An arginine stands on a loop of the target, a killer toxin Kp4 domain-containing protein, in a site that also offers serines, polar strand residues and an acidic patch. Facing it is a 68-residue minibinder that makes contact through two helices.

Target sequence: MQISQLLLATVAGLATTTSAALGINCRGSSLCSGDHVLSELNTKVQALPDSNTYGNGVHIACVGHICAFLQNISGTKTGAEVKQYVQNLLNHGCKTCGSDPTEPGNNVDNGELTVNYVSSP

Starting binder sequence: SLQQQREIAEYERRLQEEYDRLYREMERAEAGASEPQRRAAREAYDQKVRKADQEYLDFLREQQRRQQ

Structure prediction before any mutation:
Amino acid sequence: MQISQLLLATVAGLATTTSAALGINCRGSSLCSGDHVLSELNTKVQALPDSNTYGNGVHIACVGHICAFLQNISGTKTGAEVKQYVQNLLNHGCKTCGSDPTEPGNNVDNGELTVNYVSSP
Amino acid sequence: SLQQQREIAEYERRLQEEYDRLYREMERAEAGASEPQRRAAREAYDQKVRKADQEYLDFLREQQRRQQ
């Protein structure tokens, strides 16, 4: 128990800079506004075909200028996967914008589904 | 133009990385800090994001001007 506690504390201490923040988060542009934008976006995403595929930077769905898109992934993700990523953001408590890691390890640097402001939806 | 579209996309990609960096900076400033210090870190983050967004809007306006 003490060794397990020490390992947990060491991991938490070493990752104090953003272990949870490097993971799933509700960050975004100051242009992200609207308390229901993410839920409205999720409704559009849930209507997409599961078999669709998306690469980095493709605007998967938008509400106004707020769009979902992938960053830093290898290859593509399916519509079924994207639906889960956007739902994860809602379950996390995000209202407008945020990022959900696409890979195990809860680290957006290894790939993320991002919801944020874009110039051309 | 294709060159402008590429420049805008590249700027937006870098801007997403900047949001990540600013968030990490805020969390480092909050680590082990008092409540007033945590509030100050969050306010500084918000201010830096607004500044980055204003610079982005300025960039977009310049791209629009160059298109004409």

Every structure and binding outcome here comes from computation, and none is measured.

That arginine is target R27. On the binder's first helix, Y19 and Y23 lie against it and D20 pairs with its charge. On the second helix, D53 hydrogen-bonds to target S29 and S30. Target residues are always marked as such, and all others are the binder's. Each candidate is made from and compared with the working design, the best so far, and only an improvement is carried forward.

## Candidate 1: E12→K and L57→K

Two lysines come in together, E12→K and L57→K. Predicted outcome: loss of affinity. E12 hydrogen-bonds to target S119, including its backbone, while L57 rests on target L31. Lysine cannot accept hydrogen bonds and is less hydrophobic than leucine, so either substitution could hurt. The variant has no reliable modelled placement.

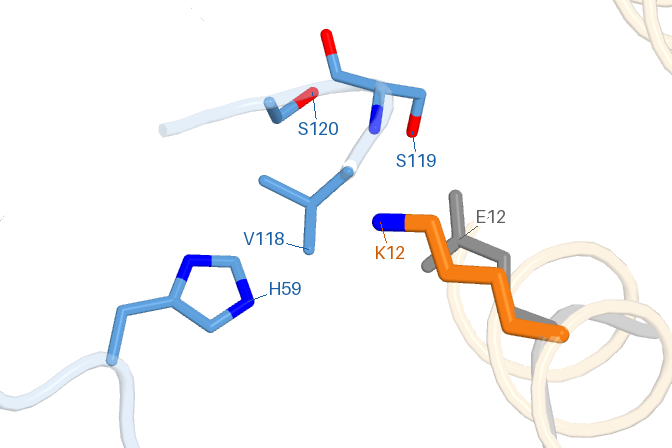
E12→K is overlaid on the earlier pose near target V118 and S119, with the old side chain gray, the new one orange and target residues blue. Only one of the repeated predictions is pictured each time, with dashes for its possible hydrogen bonds; the text follows the consensus of the predictions, so the two can differ.

## Candidate 2: Y45→H

With Y45→H, binding is expected to stay level with the working design. Y45, on the second helix, only grazes target R27 and G28. Histidine settles against target R27, D46 gains a salt bridge to that arginine, and Y19 reaches target N116. These added contacts bring no clear benefit, so Y45 stays.

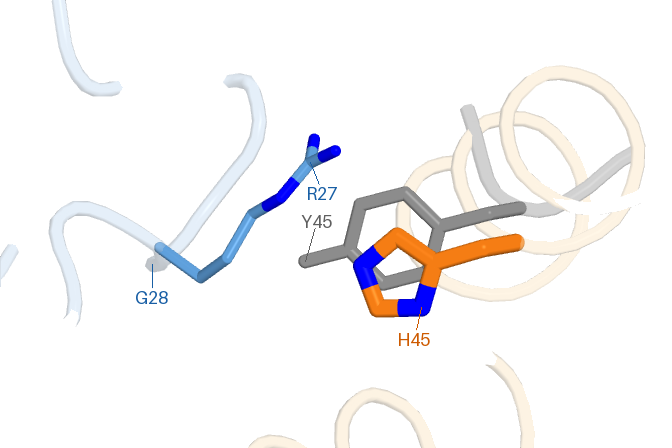
Y45→H is shown beside target R27 and G28.

## Candidate 3: R24→E

The thing to know about R24→E is that it weakens the predicted interaction. R24, on the first helix, touches target L22 and forms a salt bridge with target D109. The glutamate's position is uncertain, but repulsion between two acids is a plausible cause.

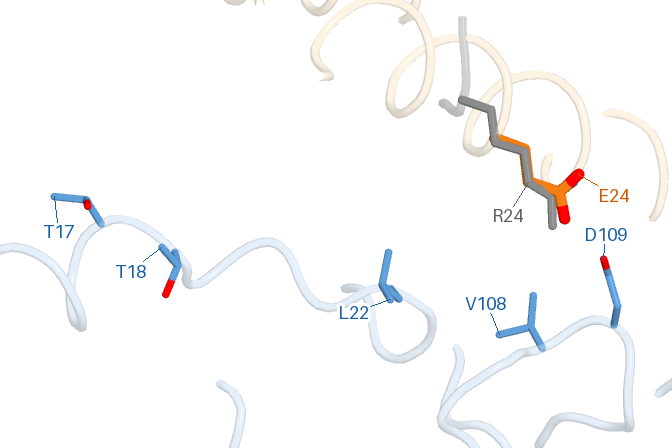
R24→E is shown with target L22, V108 and D109.

## Candidate 4: R24→K and R50→F

R24→K with R50→F is predicted to leave the binder less able to bind. Lysine keeps the charge that pairs with target D109, and R50, on the second helix, hardly reaches target S30. With no dependable structure for the variant, the contacts do not explain the loss.

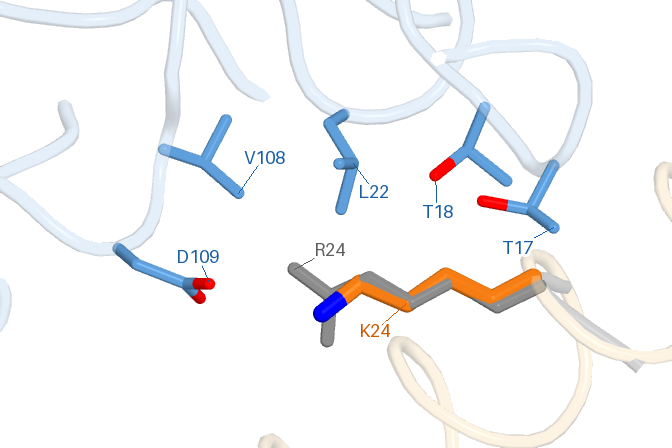
R24→K is overlaid on the earlier pose near target L22 and D109.

## Candidate 5: L2→E

The computed outcome for L2→E, against the working design, is a loss. L2 sits at the start of the first helix without lasting target contact, and the variant cannot be placed with confidence. The interface offers no explanation.

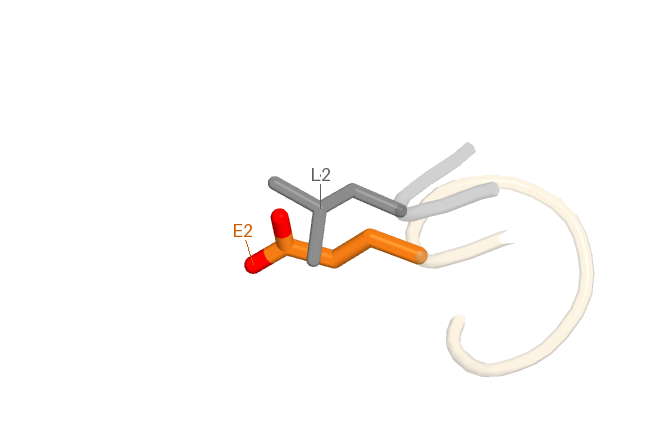
L2→E is shown with no target residue close enough to draw.

## Candidate 6: E12→A

Here E12→A stands alone. Predicted outcome: loss of affinity. The new arrangement is unresolved, but a methyl side chain cannot reproduce glutamate's hydrogen bonds to target S119. This single substitution suggests that those bonds help secure the first helix.

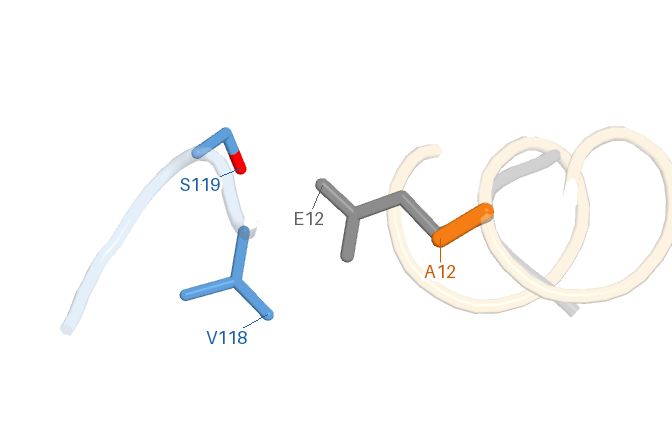
E12→A is overlaid on the earlier pose beside target V118 and S119.

## Candidate 7: Y19→N and V49→I

Once Y19→N and V49→I are made, binding is expected to decrease. The original residues meet one loop from different helices: Y19 covers target R27 and S29, and V49 touches target S29 and S30. Asparagine gives up the broad ring, while isoleucine adds bulk. Either might spoil the fit, though no trustworthy pose emerges.

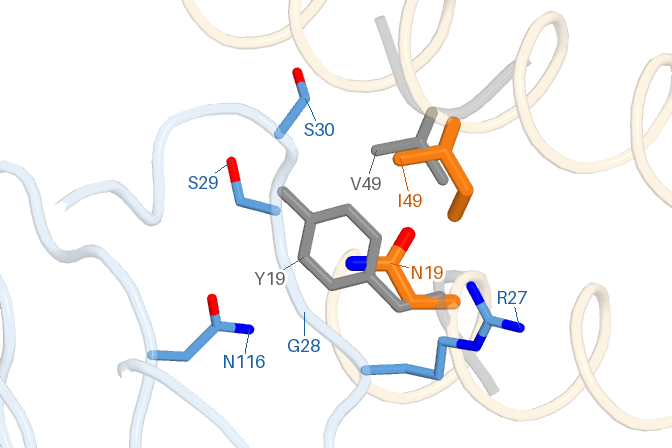
Y19→N and V49→I are shown around target R27, G28, S29 and S30.

## Candidate 8: E12→R and D53→Y

Combining E12→R with D53→Y weakens the modelled interaction. E12 bonds to target S119, while D53 bonds to target S29 and S30 and lies against target L31. Carboxylates suit serine hydroxyls and backbone amides, and these larger replacements probably suit them less. Their contacts are uncertain and their effects inseparable.

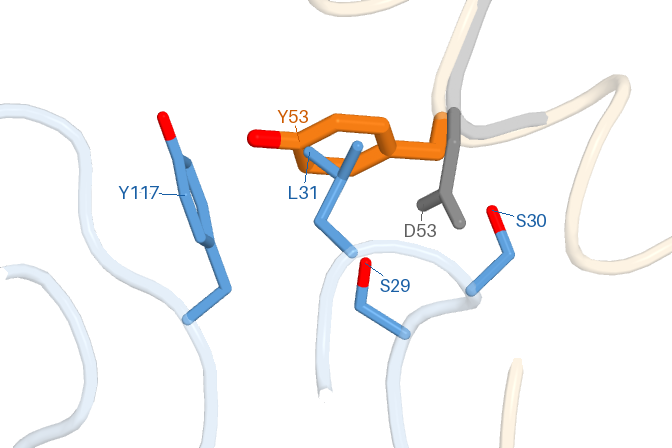
D53→Y is overlaid on the earlier pose near target S29, S30, L31 and Y117.

## Candidate 9: Y19→S and E27→L

Y19→S with E27→L is expected to leave the binder less able to hold the target. The binder's E27, on the first helix, has no stable partner across the interface. Losing the ring over target R27 and S29 is therefore the likelier cause, although the substitutions come together and the resulting geometry is unclear.

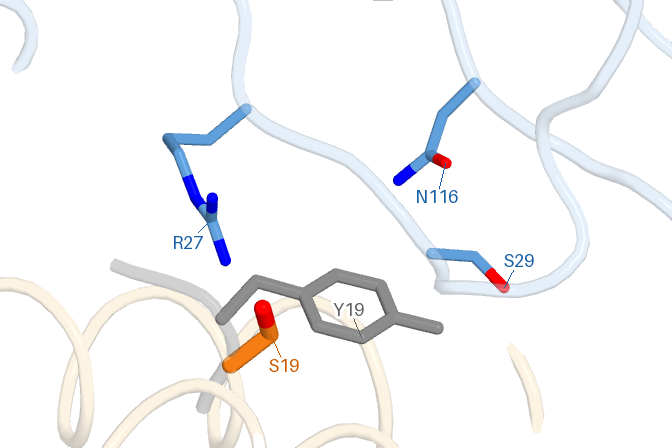
Y19→S is shown with target R27, S29 and N116.

## Candidate 10: Q16→R and E27→Q

For Q16→R with E27→Q, the predicted result is a loss. Unlike E27, Q16 engages the target, fitting against target F69, Q71 and N116 on the strands and hydrogen-bonding to the last. A longer, charged arginine may fit poorly there, but no firm placement confirms this.

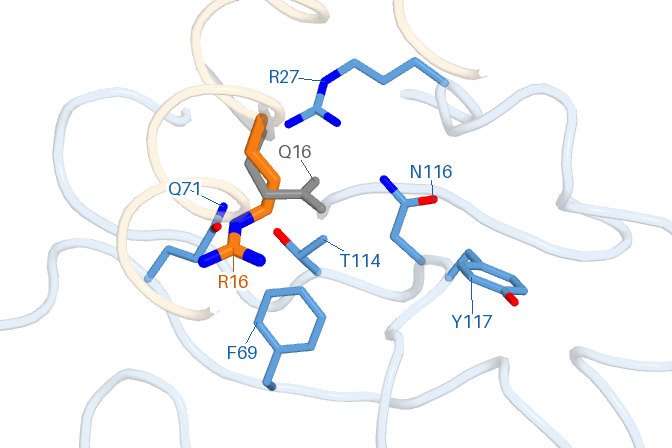
Q16→R is overlaid on the earlier pose near target F69, Q71 and N116.

## Candidate 11: Y19→W and V49→A

This candidate pairs Y19→W with V49→A. Predicted outcome: loss of affinity. The ring at target R27 and S29 grows, while the side chain at target S29 and S30 shrinks. Crowding and lost packing are both possible, and the modelled complex is too uncertain to distinguish them.

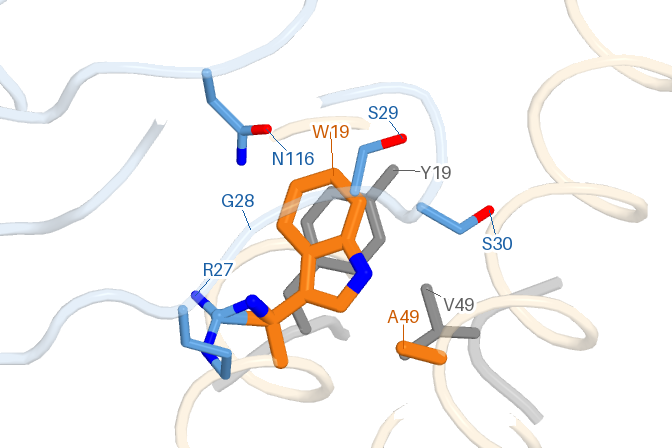
Y19→W and V49→A are shown around target R27, S29 and S30.

## Candidate 12: E27→D and R50→E

With E27→D and R50→E, binding is expected to hold level. Position 27 still lacks a lasting contact, and position 50 still just brushes target S30. Such peripheral positions may explain why even a charge reversal is tolerated. Neither substitution is kept.

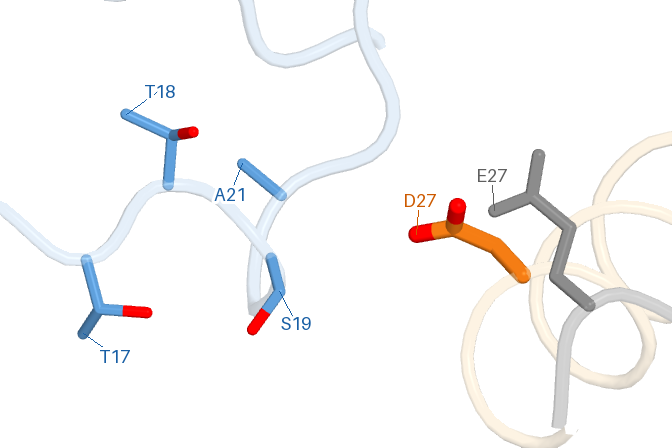
E27→D is shown with target T17, T18, S19 and A21.

## Candidate 13: Q16→R and D20→E

Together, Q16→R and D20→E weaken the predicted interaction. D20 pairs with target R27 but also lies near target D109 and E112, where a longer acid could increase repulsion. No convincing pose is available. Arginine at 16 now appears in two losses, which casts suspicion on it without isolating it.

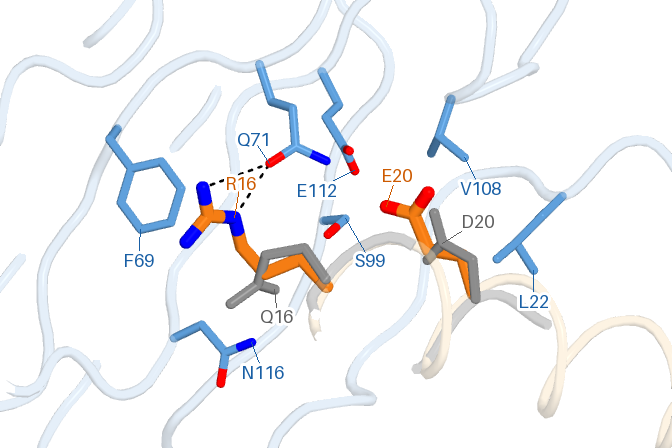
Q16→R and D20→E are shown with target L22, Q71, E112 and N116.

## Candidate 14: E17→D and Y45→S

E17→D with Y45→S is predicted to leave the binder far better able to bind. On the first helix, E17 has no regular partner, whereas the shorter D17 hydrogen-bonds to target Q71 and N72, despite lying near acidic target E112. S45 gives up tyrosine's faint contact with target R27 and G28.

The binder also shifts. Y23 now lies against target G28 and bonds to its backbone, and R24 reaches target A20. Aspartate may supply an anchor while the small serine permits the movement, but neither can be credited alone. Both enter the working design.

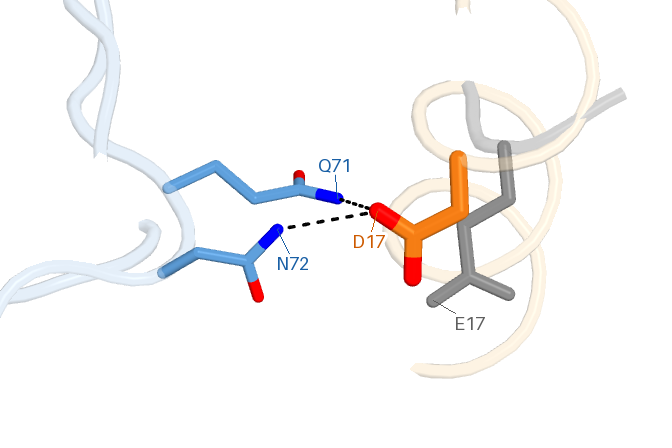
E17→D is shown beside target Q71 and N72.

## Candidate 15: R13→E and D17→R

Against the new working design, the computed outcome for R13→E with D17→R is a loss. R13 makes a backbone hydrogen bond with target Q71, and D17 bonds to target Q71 and N72. Neither replacement keeps a steady contact, suggesting that engaging these two amides matters.

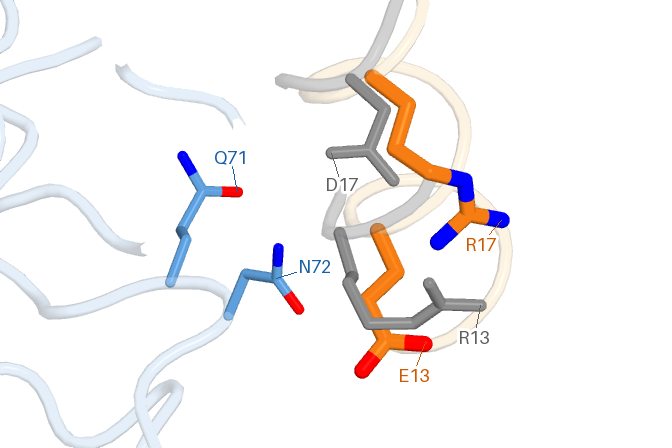
R13→E and D17→R are shown with target Q71 and N72.

## Candidate 16: R24→E

R24→E returns, now in the shifted design. Predicted outcome: loss of affinity. Arginine touches target A20 and pairs with target D109. Glutamate instead touches target L22 and puts a negative charge near that aspartate, while D17 loses its bond to target Q71. Repulsion again seems likely.

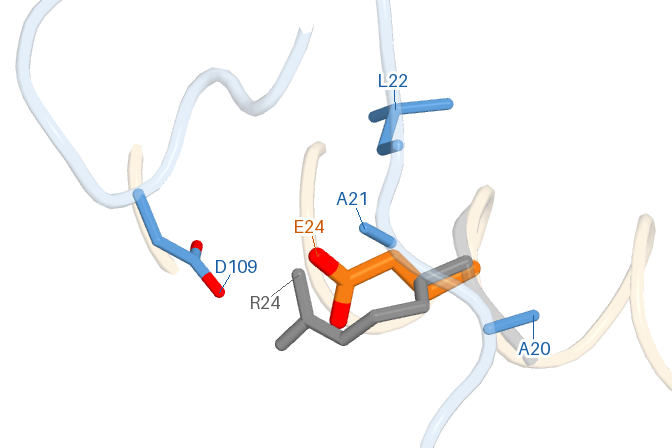
R24→E is shown with target A20, L22 and D109.

## Candidate 17: D20→N

Once D20→N is made, binding is expected to increase. In the shifted pose, D20 no longer pairs with target R27. It lies on target L22 and V108, close to the like charge of target E112. Asparagine keeps that packing and hydrogen-bonds to target E112, as Q16 now does too. The likely lesson is that an amide of similar size replaces repulsion with a hydrogen-bond donor. N20 joins the working design.

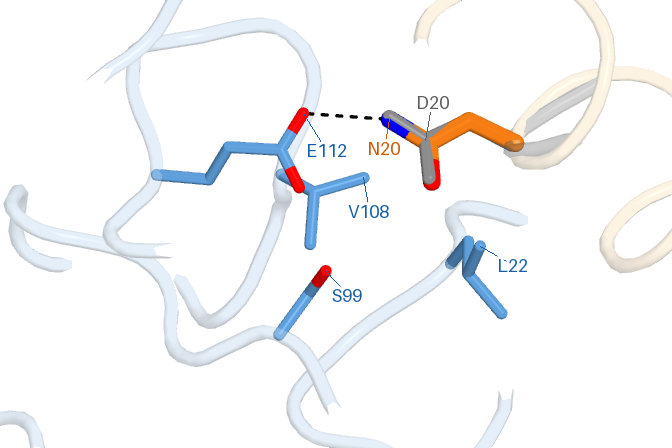
D20→N is shown with target L22, V108 and E112.

## Candidate 18: E12→D and L57→F

E12→D with L57→F greatly weakens the predicted interaction. E12 touches target V118 and bonds to target S119, whereas the shorter aspartate scarcely reaches that serine. F57 keeps the contact with target L31 and adds target Y117. Elsewhere, Y56 gains a bond to target S119 and Y19 loses one to target S29. Lost bonding at position 12 would agree with E12→A, but phenylalanine may share the blame.

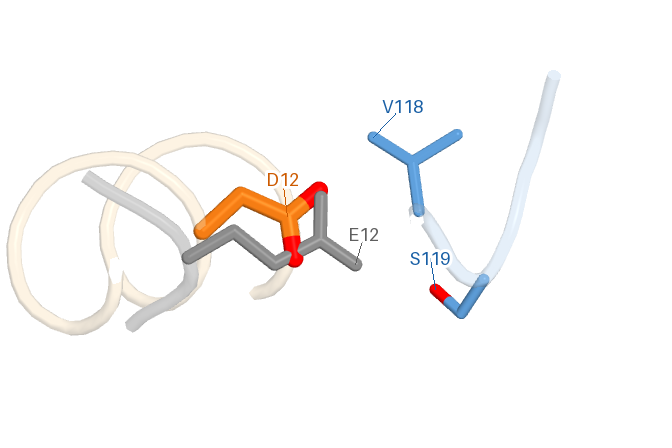
E12→D is shown beside target V118 and S119.

## Candidate 19: R24→T

R24→T is predicted to leave the binder about as able to bind as before. Arginine lies on target A20 and A21 and pairs with target D109, while threonine merely skims target A20 and L22. The salt bridge thus appears dispensable here, which points to added negative charge as the problem with R24→E. R24 stays.

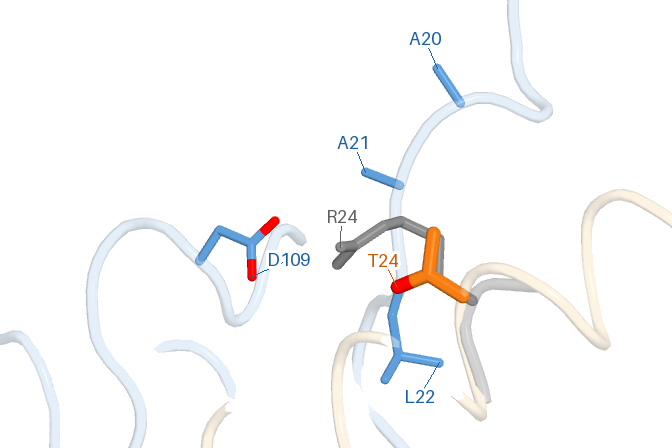
R24→T is shown with target A20, A21, L22 and D109.

## What this target wants

The best design is candidate 17, which carries E17→D, D20→N and Y45→S. It has a confidently modelled interface and is predicted to bind far better than the start.

Final binder sequence: SLQQQREIAEYERRLQDEYNRLYREMERAEAGASEPQRRAAREASDQKVRKADQEYLDFLREQQRRQQ

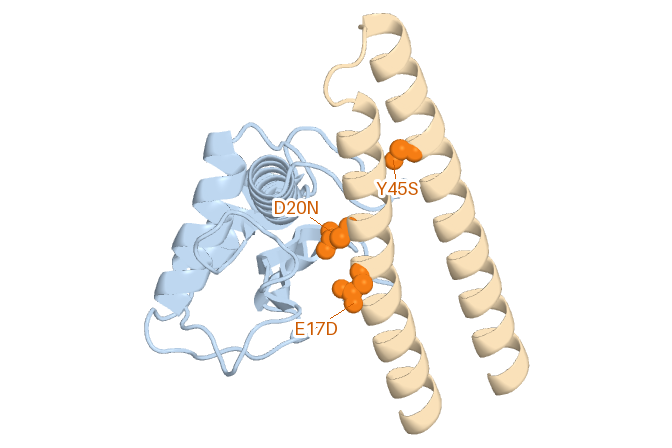
The final complex shows the target in pale blue and the binder in pale orange, with side chains that differ from the start as orange spheres.

Along the first helix, the predictions favor polar side chains of suitable length and charge. Glutamate at 12 reaches target S119, glutamine at 16 bonds to target E112, T114 and N116, and neutral asparagine at 20 suits target E112. Aspartate at 17 engages target Q71 and N72, with its benefit seen only alongside serine at 45.

The favored design covers the loop around target R27 with Y19, Y23 and M26. From the second helix, compact V49 and hydrogen-bonding D53 meet that loop's serines, while Y56, L57 and L60 rest on target Y117, L31 and S119, respectively. Support for these residues is less direct, since none is changed alone.

The predictions argue against acids at 20 and 24, near target E112 and D109, and against trimming E12 to alanine. Paired substitutions also advise caution with aspartate or a positive charge at 12, arginine at 16 or 17, a bulky ring at 53, and replacing Y19. Added contacts alone do not ensure better predicted binding, and the clearest isolated gain comes from matching a side chain's chemistry to its neighbor on the target.